Student: What surface does this minibinder cover on its target, a bacterial helicase?

Target: MKNIVYFDLETQKSAEDVGGWDKISRMQMSVGVTYSTARRDYLIYSEKKVNDLITELLRADLVVGFNNLRFDYEVLHGYTTLDLRQIPTLDMLAELQKRLEHRLSLDVIAAATLGLEKTSEGMQAIQWFKEGKLLEIAEYCCYDVKITRLVYEYGATHKQLFYKNRFGNKLSVPVSW

Starting binder: MKKSEELKIFHKKMRKRLIEQKKEELENFKENLKSLDGFTESDKERLQQFYSDMIDEEIELFDDIMNDLIAKEEKKEQ

Backbone model:
Amino acid sequence: MKNIVYFDLETQKSAEDVGGWDKISRMQMSVGVTYSTARRDYLIYSEKKVNDLITELLRADLVVGFNNLRFDYEVLHGYTTLDLRQIPTLDMLAELQKRLEHRLSLDVIAAATLGLEKTSEGMQAIQWFKEGKLLEIAEYCCYDVKITRLVYEYGATHKQLFYKNRFGNKLSVPVSW
Amino acid sequence: MKKSEELKIFHKKMRKRLIEQKKEELENFKENLKSLDGFTESDKERLQQFYSDMIDEEIELFDDIMNDLIAKEEKKEQ
């Protein structure tokens, strides 16, 4: 059976903290989370365990995430010289940008497609790191991985996702994964 | 047998399997947490409860989907 690994991470630092978006590899991971279909379980990785996270990604038949190609792999590039973009990857943000002229957040898609809401944003995770609140980061990241998986699975089954525009209108976007 | 009744039987059977799978997933998650550094034992207990809540939310979503399908079939059968 195909091993799909759903993946997200949170950072210790923002782009502002490191001096720009061309320095993503300096942001440092606070918490990484995977869900593997082969394991049927979530794994939580501290920064100390980042090499175990990278190993899990390398073993996947497919990595699924949201903005992995431009962000998460670049964060991990601060820890490895491997080109993680060679890993077979479905980046849902990249796929949706091909079909639309604009970006969508995962939160907007999850709310409109599944009725699932998030209460926090990525900048909150950086503030939690500064406060030593690793539990909150881990919970947030686990939920993001769950949302990533459920949105992917919905799109794989129904061949479309939904989102709401700023006027509250529910729209659809076809997907082919 | 009516299609709505077939869906109800499927729903009950699959829901039972999801609950059994939940037990296995929680046991594995608890084992995986043993090697997690930087978290207290209280943090790990909270993470276990959080994971349990995440699985319950998934089961609830399944219930909602099945209940909607059953209701639609019952209307067709009136």

Tutor: It covers a stretch of strand and the neighboring helices, where hydrophobic patches lie among charged side chains, using two helices and their connecting loop. All structures and binding effects here are inferred by computation, not observed.

Student: What happens on swapping binder glutamate 58 to aspartate?

Tutor: That is predicted to impair binding. Glu58, on the second helix, lies against target Lys146 and Leu150 and forms a salt bridge with Arg149. The shorter aspartate pairs with both positive residues but leaves Leu150, while binder Glu57 loses target Leu116 and Tyr143. The start remains the incumbent, our best design so far.

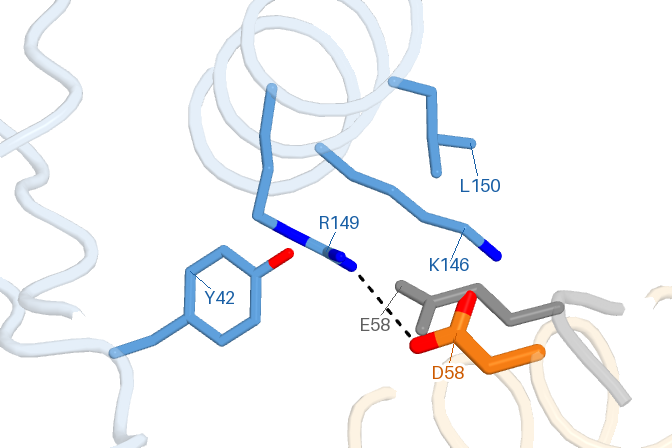
Glutamate 58 (gray) to aspartate (orange), with target Tyr42, Lys146, Arg149 and Leu150 in blue. Only one of the repeated predictions is pictured each time, with dashes for its possible hydrogen bonds; the text goes by what most predictions agree on, which may be fewer bonds.

Student: What about glycine 38 to serine, phenylalanine 39 to leucine, aspartate 43 to asparagine and phenylalanine 50 to leucine?

Tutor: This mutant is computed to be strongly unfavorable. In the binder's loop, Phe39 rests on target Leu134, Leu135 and Ala138, whereas leucine only grazes the first two. Binder position 50 also loses target Tyr143. Removing the rings probably matters, though neither swap is isolated.

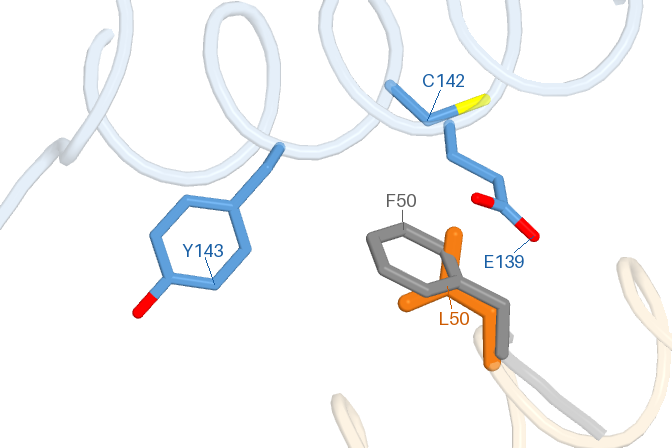
Phenylalanine 50 to leucine, beside target Glu139, Cys142 and Tyr143.

Student: And glutamate 58 to serine?

Tutor: It is predicted to impair binding. Serine hydrogen-bonds to target Lys146, but apparently lacks the charge and reach to hold Arg149 and Leu150.

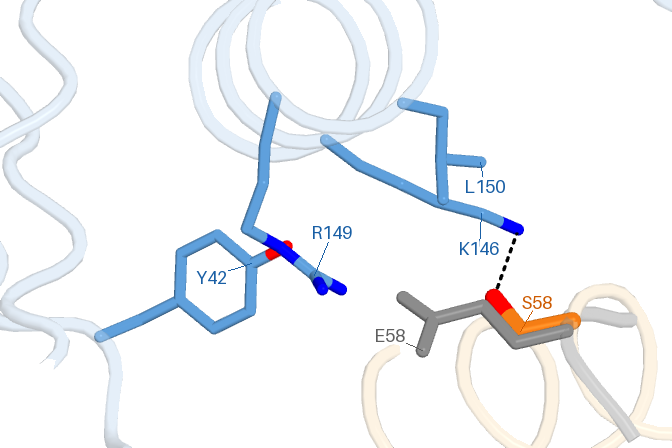
Glutamate 58 to serine, near target Lys146, Arg149 and Leu150.

Student: Suppose we combine phenylalanine 29 to tryptophan, leucine 36 to methionine, aspartate 37 to asparagine and glutamate 57 to glycine?

Tutor: The combination is predicted to impair binding severely. Originally, binder Phe29, Leu36 and Asp37 line the target from Asp41 to Lys48, and binder Glu57 meets target Leu116, Tyr143 and Lys146. The mutant cannot be placed reliably, so its contacts offer no explanation.

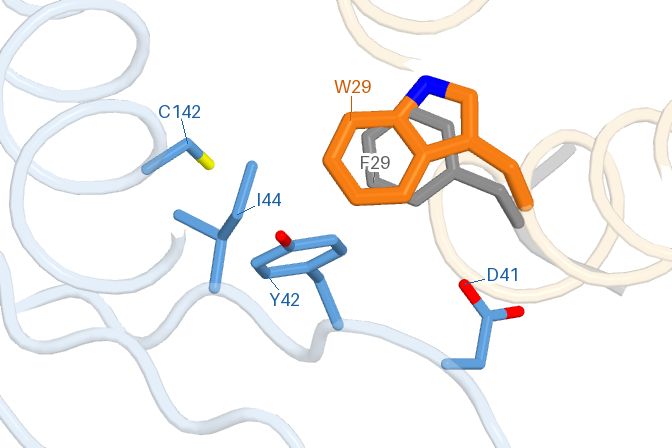
Phenylalanine 29 to tryptophan, with target Asp41, Tyr42 and Ile44.

Student: How does leucine 61 to valine fare?

Tutor: The swap is computed to be favorable. Leu61, on the binder's second helix, only brushes target Leu114. Valine nestles against both Leu114 and Leu116, and binder Ile65 gains target Tyr154. The compact, branched shape seems to fit this hydrophobic patch better. This mutant becomes the incumbent.

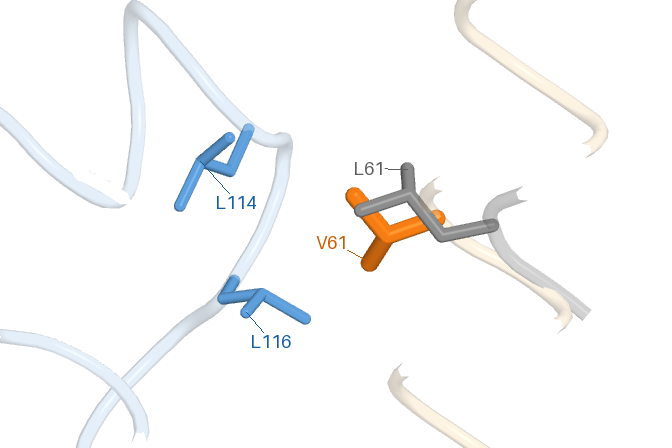
Leucine 61 to valine, beside target Leu114 and Leu116.

Student: Farther along that helix, what about leucine 69 to aspartate?

Tutor: It is predicted to improve binding. Aspartate keeps leucine's contact with target His158 and adds a hydrogen bond, suggesting that the histidine's polar ring prefers a polar partner. Asp69 joins Val61 in the incumbent.

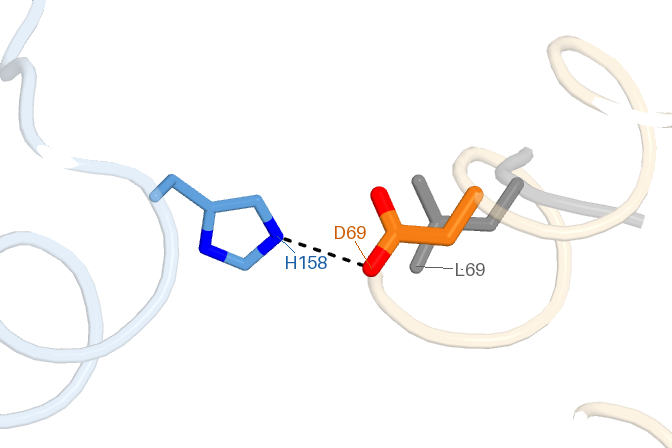
Leucine 69 to aspartate, next to target His158.

Student: Take asparagine 32 to arginine, phenylalanine 50 to tyrosine, tyrosine 51 to phenylalanine and isoleucine 65 to leucine.

Tutor: Together they are computed to be unfavorable. Binder Arg32 turns a hydrogen bond with target Asp41 into a salt bridge, but approaches the like-charged Arg39. Binder Tyr50 lacks the contact with target Tyr143, and binder Asp69 loses its hydrogen bond. These costs may outweigh new salt bridges from binder Arg46 to target Glu136 and Glu139.

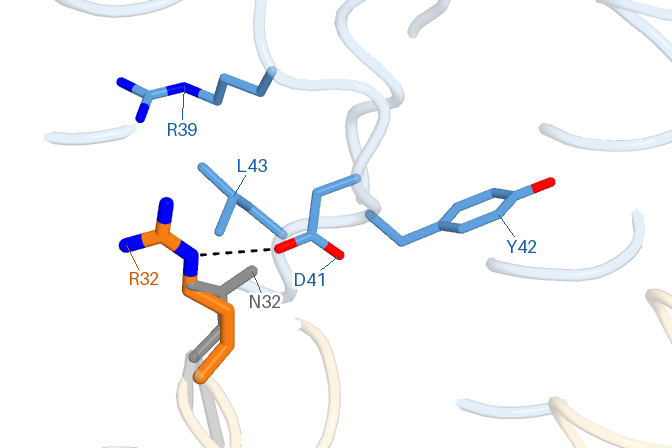
Asparagine 32 to arginine, among target Arg39, Asp41 and Leu43.

Student: What does glutamate 58 to aspartate do in the present incumbent?

Tutor: Here it is computed to be roughly neutral. Aspartate again pairs with target Lys146 and Arg149 and gives up Leu150, and binder Val61 slips off target Leu114. This time binder Glu57 keeps its partners, which may explain the milder result. The incumbent retains Glu58.

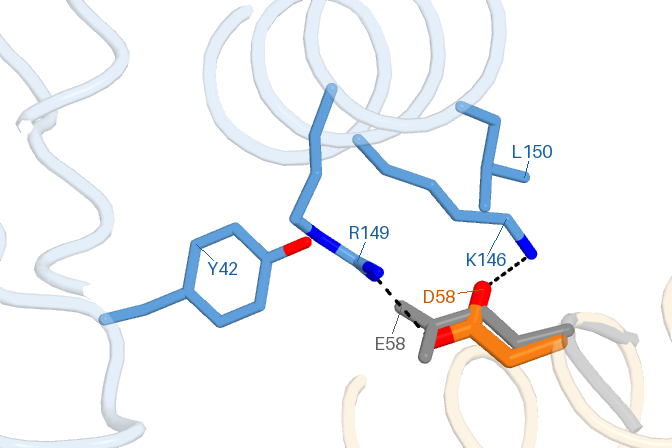
Glutamate 58 to aspartate, facing target Lys146, Arg149 and Leu150.

Student: And phenylalanine 39 to tyrosine?

Tutor: Predicted binding is essentially unchanged. Either ring covers target Leu134, Leu135 and Ala138, so the hydroxyl appears to add little. The incumbent keeps Phe39.

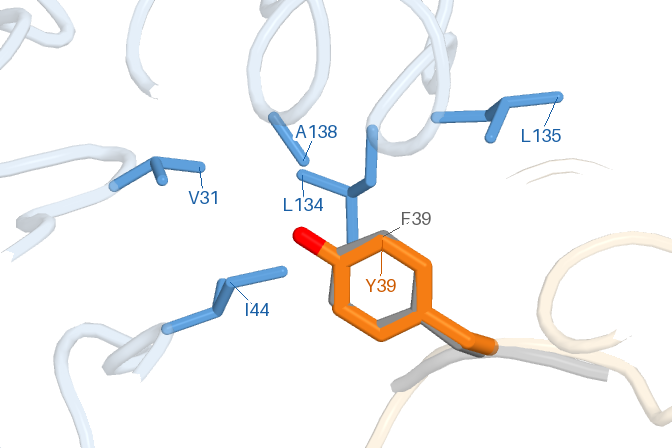
Phenylalanine 39 to tyrosine, with target Leu134, Leu135 and Ala138.

Student: What comes of valine 61 to alanine?

Tutor: That is computed to be unfavorable. Alanine has no lasting contact with target Leu114 or Leu116, presumably because a lone methyl group cannot reach them as valine does.

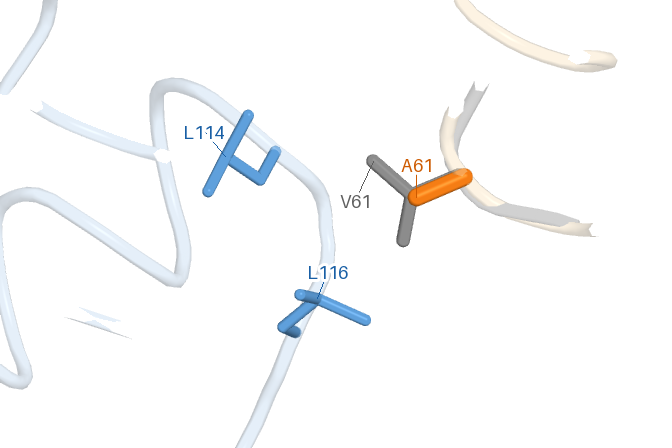
Valine 61 to alanine, near target Leu114 and Leu116.

Student: Consider aspartate 37 to glutamine, phenylalanine 39 to arginine, arginine 46 to glutamine and glutamate 58 to aspartate.

Tutor: This mutant is predicted to impair binding greatly. The binder's loop loses both its hydrogen bond to target Ser46 and its hold on the Leu134 patch, a poor chemical match for charged arginine. Binder Phe50 also leaves target Tyr143. The loop is a plausible cause, but the effects cannot be separated.

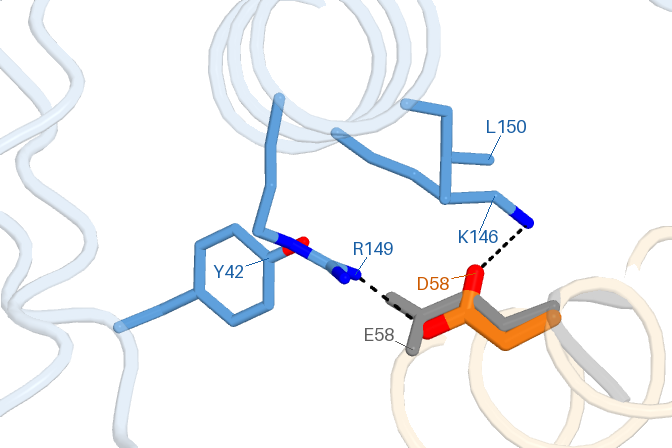
Glutamate 58 to aspartate, alongside target Lys146, Arg149 and Leu150.

Student: How about asparagine 32 to serine?

Tutor: It is computed to be about neutral and is not kept. On the binder's first helix, serine drops the hydrogen bond to target Asp41 and merely skims Leu43. Binder Tyr51 bonds to that aspartate instead, perhaps compensating.

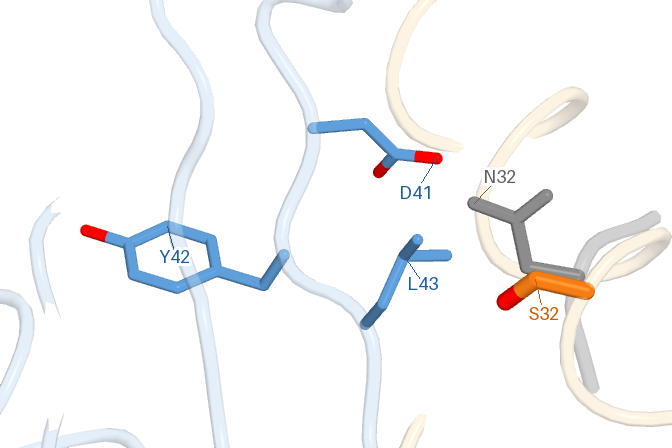
Asparagine 32 to serine, beside target Asp41, Tyr42 and Leu43.

Student: And isoleucine 65 to valine?

Tutor: Predicted binding hardly moves. Both branched side chains lean on target Tyr154, so the extra carbon seems dispensable. The incumbent stands.

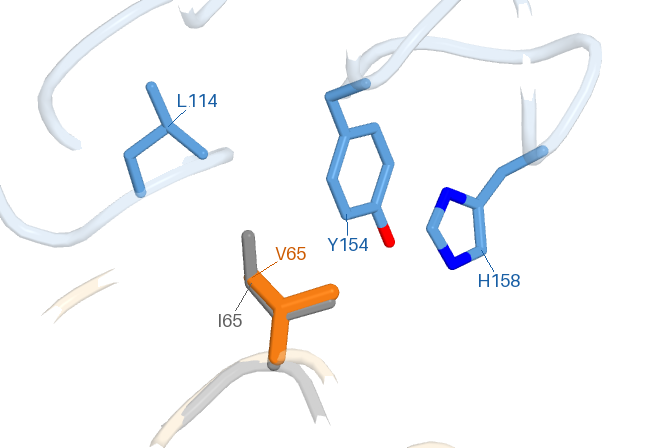
Isoleucine 65 to valine, with target Leu114, Tyr154 and His158.

Student: What of phenylalanine 39 to tryptophan, aspartate 43 to proline, leucine 47 to methionine and glutamate 57 to glutamine?

Tutor: The set is computed to be highly unfavorable. Tryptophan keeps phenylalanine's partners, but proline nearly leaves target Leu135 and may disturb the binder's helix. Methionine trades target Ile44 for Glu139, and glutamine reduces the salt bridge with target Lys146 to a hydrogen bond. Binder positions 50, 54 and 57 all lose target Tyr143.

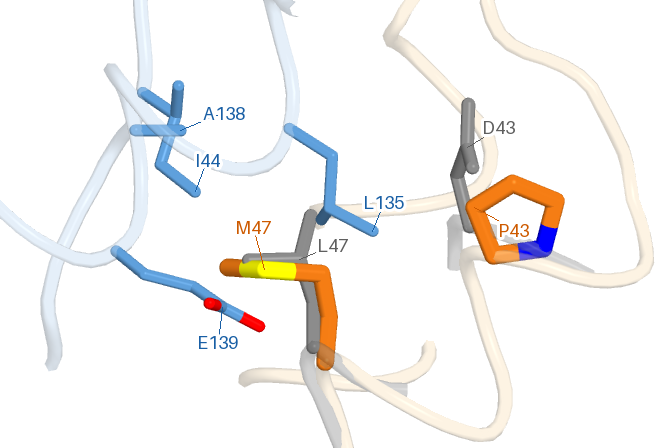
Leucine 47 to methionine and aspartate 43 to proline, near target Ile44, Leu135 and Glu139.

Student: Suppose we combine glutamine 21 to glutamate, asparagine 32 to serine, tyrosine 51 to leucine and glutamate 58 to aspartate?

Tutor: This is predicted to improve binding, and all four swaps enter the incumbent. Binder Glu21 forms a salt bridge with target Arg40 where glutamine made a hydrogen bond, and binder Glu25 gains target Tyr35 and Arg40. Serine still bonds to target Asp41, leucine still meets Tyr42, and aspartate holds Lys146 and Leu150 but not Arg149. The swaps at 32 and 58 are each neutral alone in this background, so the new charge pair is an appealing explanation, though not an isolated one.

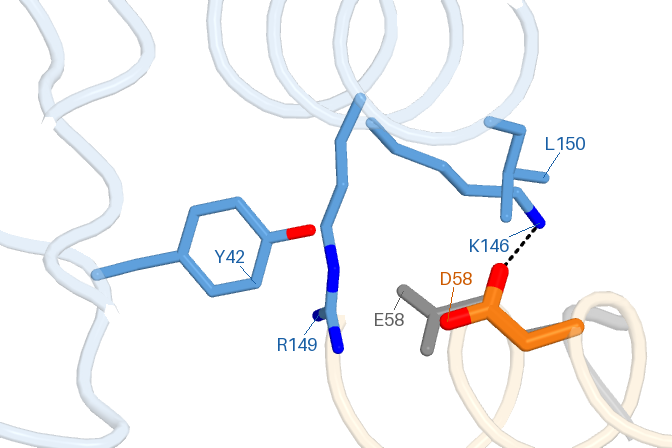
Glutamate 58 to aspartate, among target Tyr42, Lys146, Arg149 and Leu150.

Student: And leucine 36 to phenylalanine, arginine 46 to lysine, phenylalanine 50 to isoleucine and aspartate 58 to glycine?

Tutor: They are predicted to impair binding sharply. Binder Phe36 spreads beyond target Ile44 to Tyr45, Ser46 and Leu134, yet binder Phe29 and Ser32 lose their hydrogen bonds to target Asp41, possibly through crowding. Isoleucine misses target Tyr143, and glycine, which also tends to destabilize helices, forfeits the salt bridge to target Lys146.

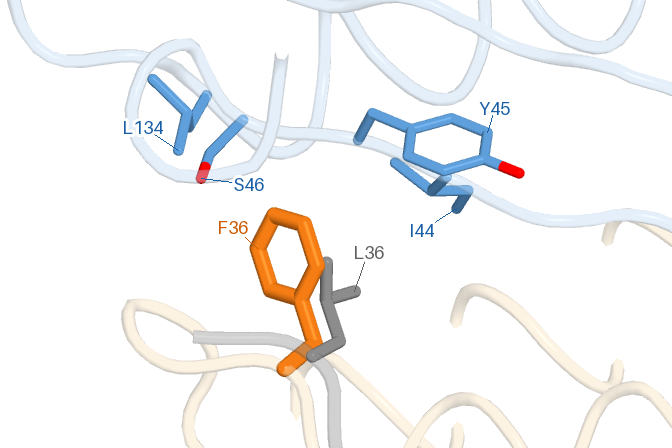
Leucine 36 to phenylalanine, with target Ile44, Tyr45, Ser46 and Leu134.

Student: Which design is best overall?

Tutor: The incumbent, carrying Glu21, Ser32, Leu51, Asp58, Val61 and Asp69, which is predicted to bind far better than the start.

Its sequence: MKKSEELKIFHKKMRKRLIEEKKEELENFKESLKSLDGFTESDKERLQQFLSDMIDEDIEVFDDIMNDDIAKEEKKEQ

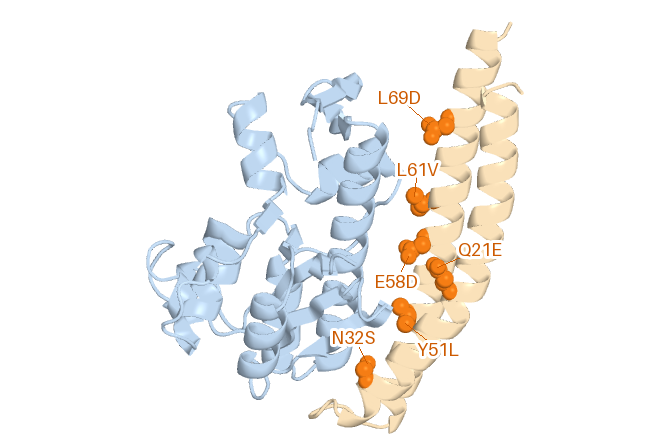
The final complex, with the target pale blue, the binder pale orange and the changed side chains as orange spheres.

Student: So what does this target want from a binder?

Tutor: Among single swaps, the predictions favor valine at binder position 61, over leucine or alanine, against target Leu114 and Leu116, and aspartate at 69 for target His158. At 58 they favor an acid facing target Lys146, with aspartate's suitability depending on the background. Position 39 accepts phenylalanine or tyrosine over target Leu134 and Leu135, 65 accepts isoleucine or valine, and 32 asparagine or serine.

Less certainly, the combined swaps favor an acid at 21 opposite target Arg40, and keeping binder Phe50 and Glu57 against target Tyr143 and binder Phe29, Leu36 and Asp37 along the target's strand and adjoining loop. They argue against arginine at 32 or 39, and against proline or glycine in the second helix.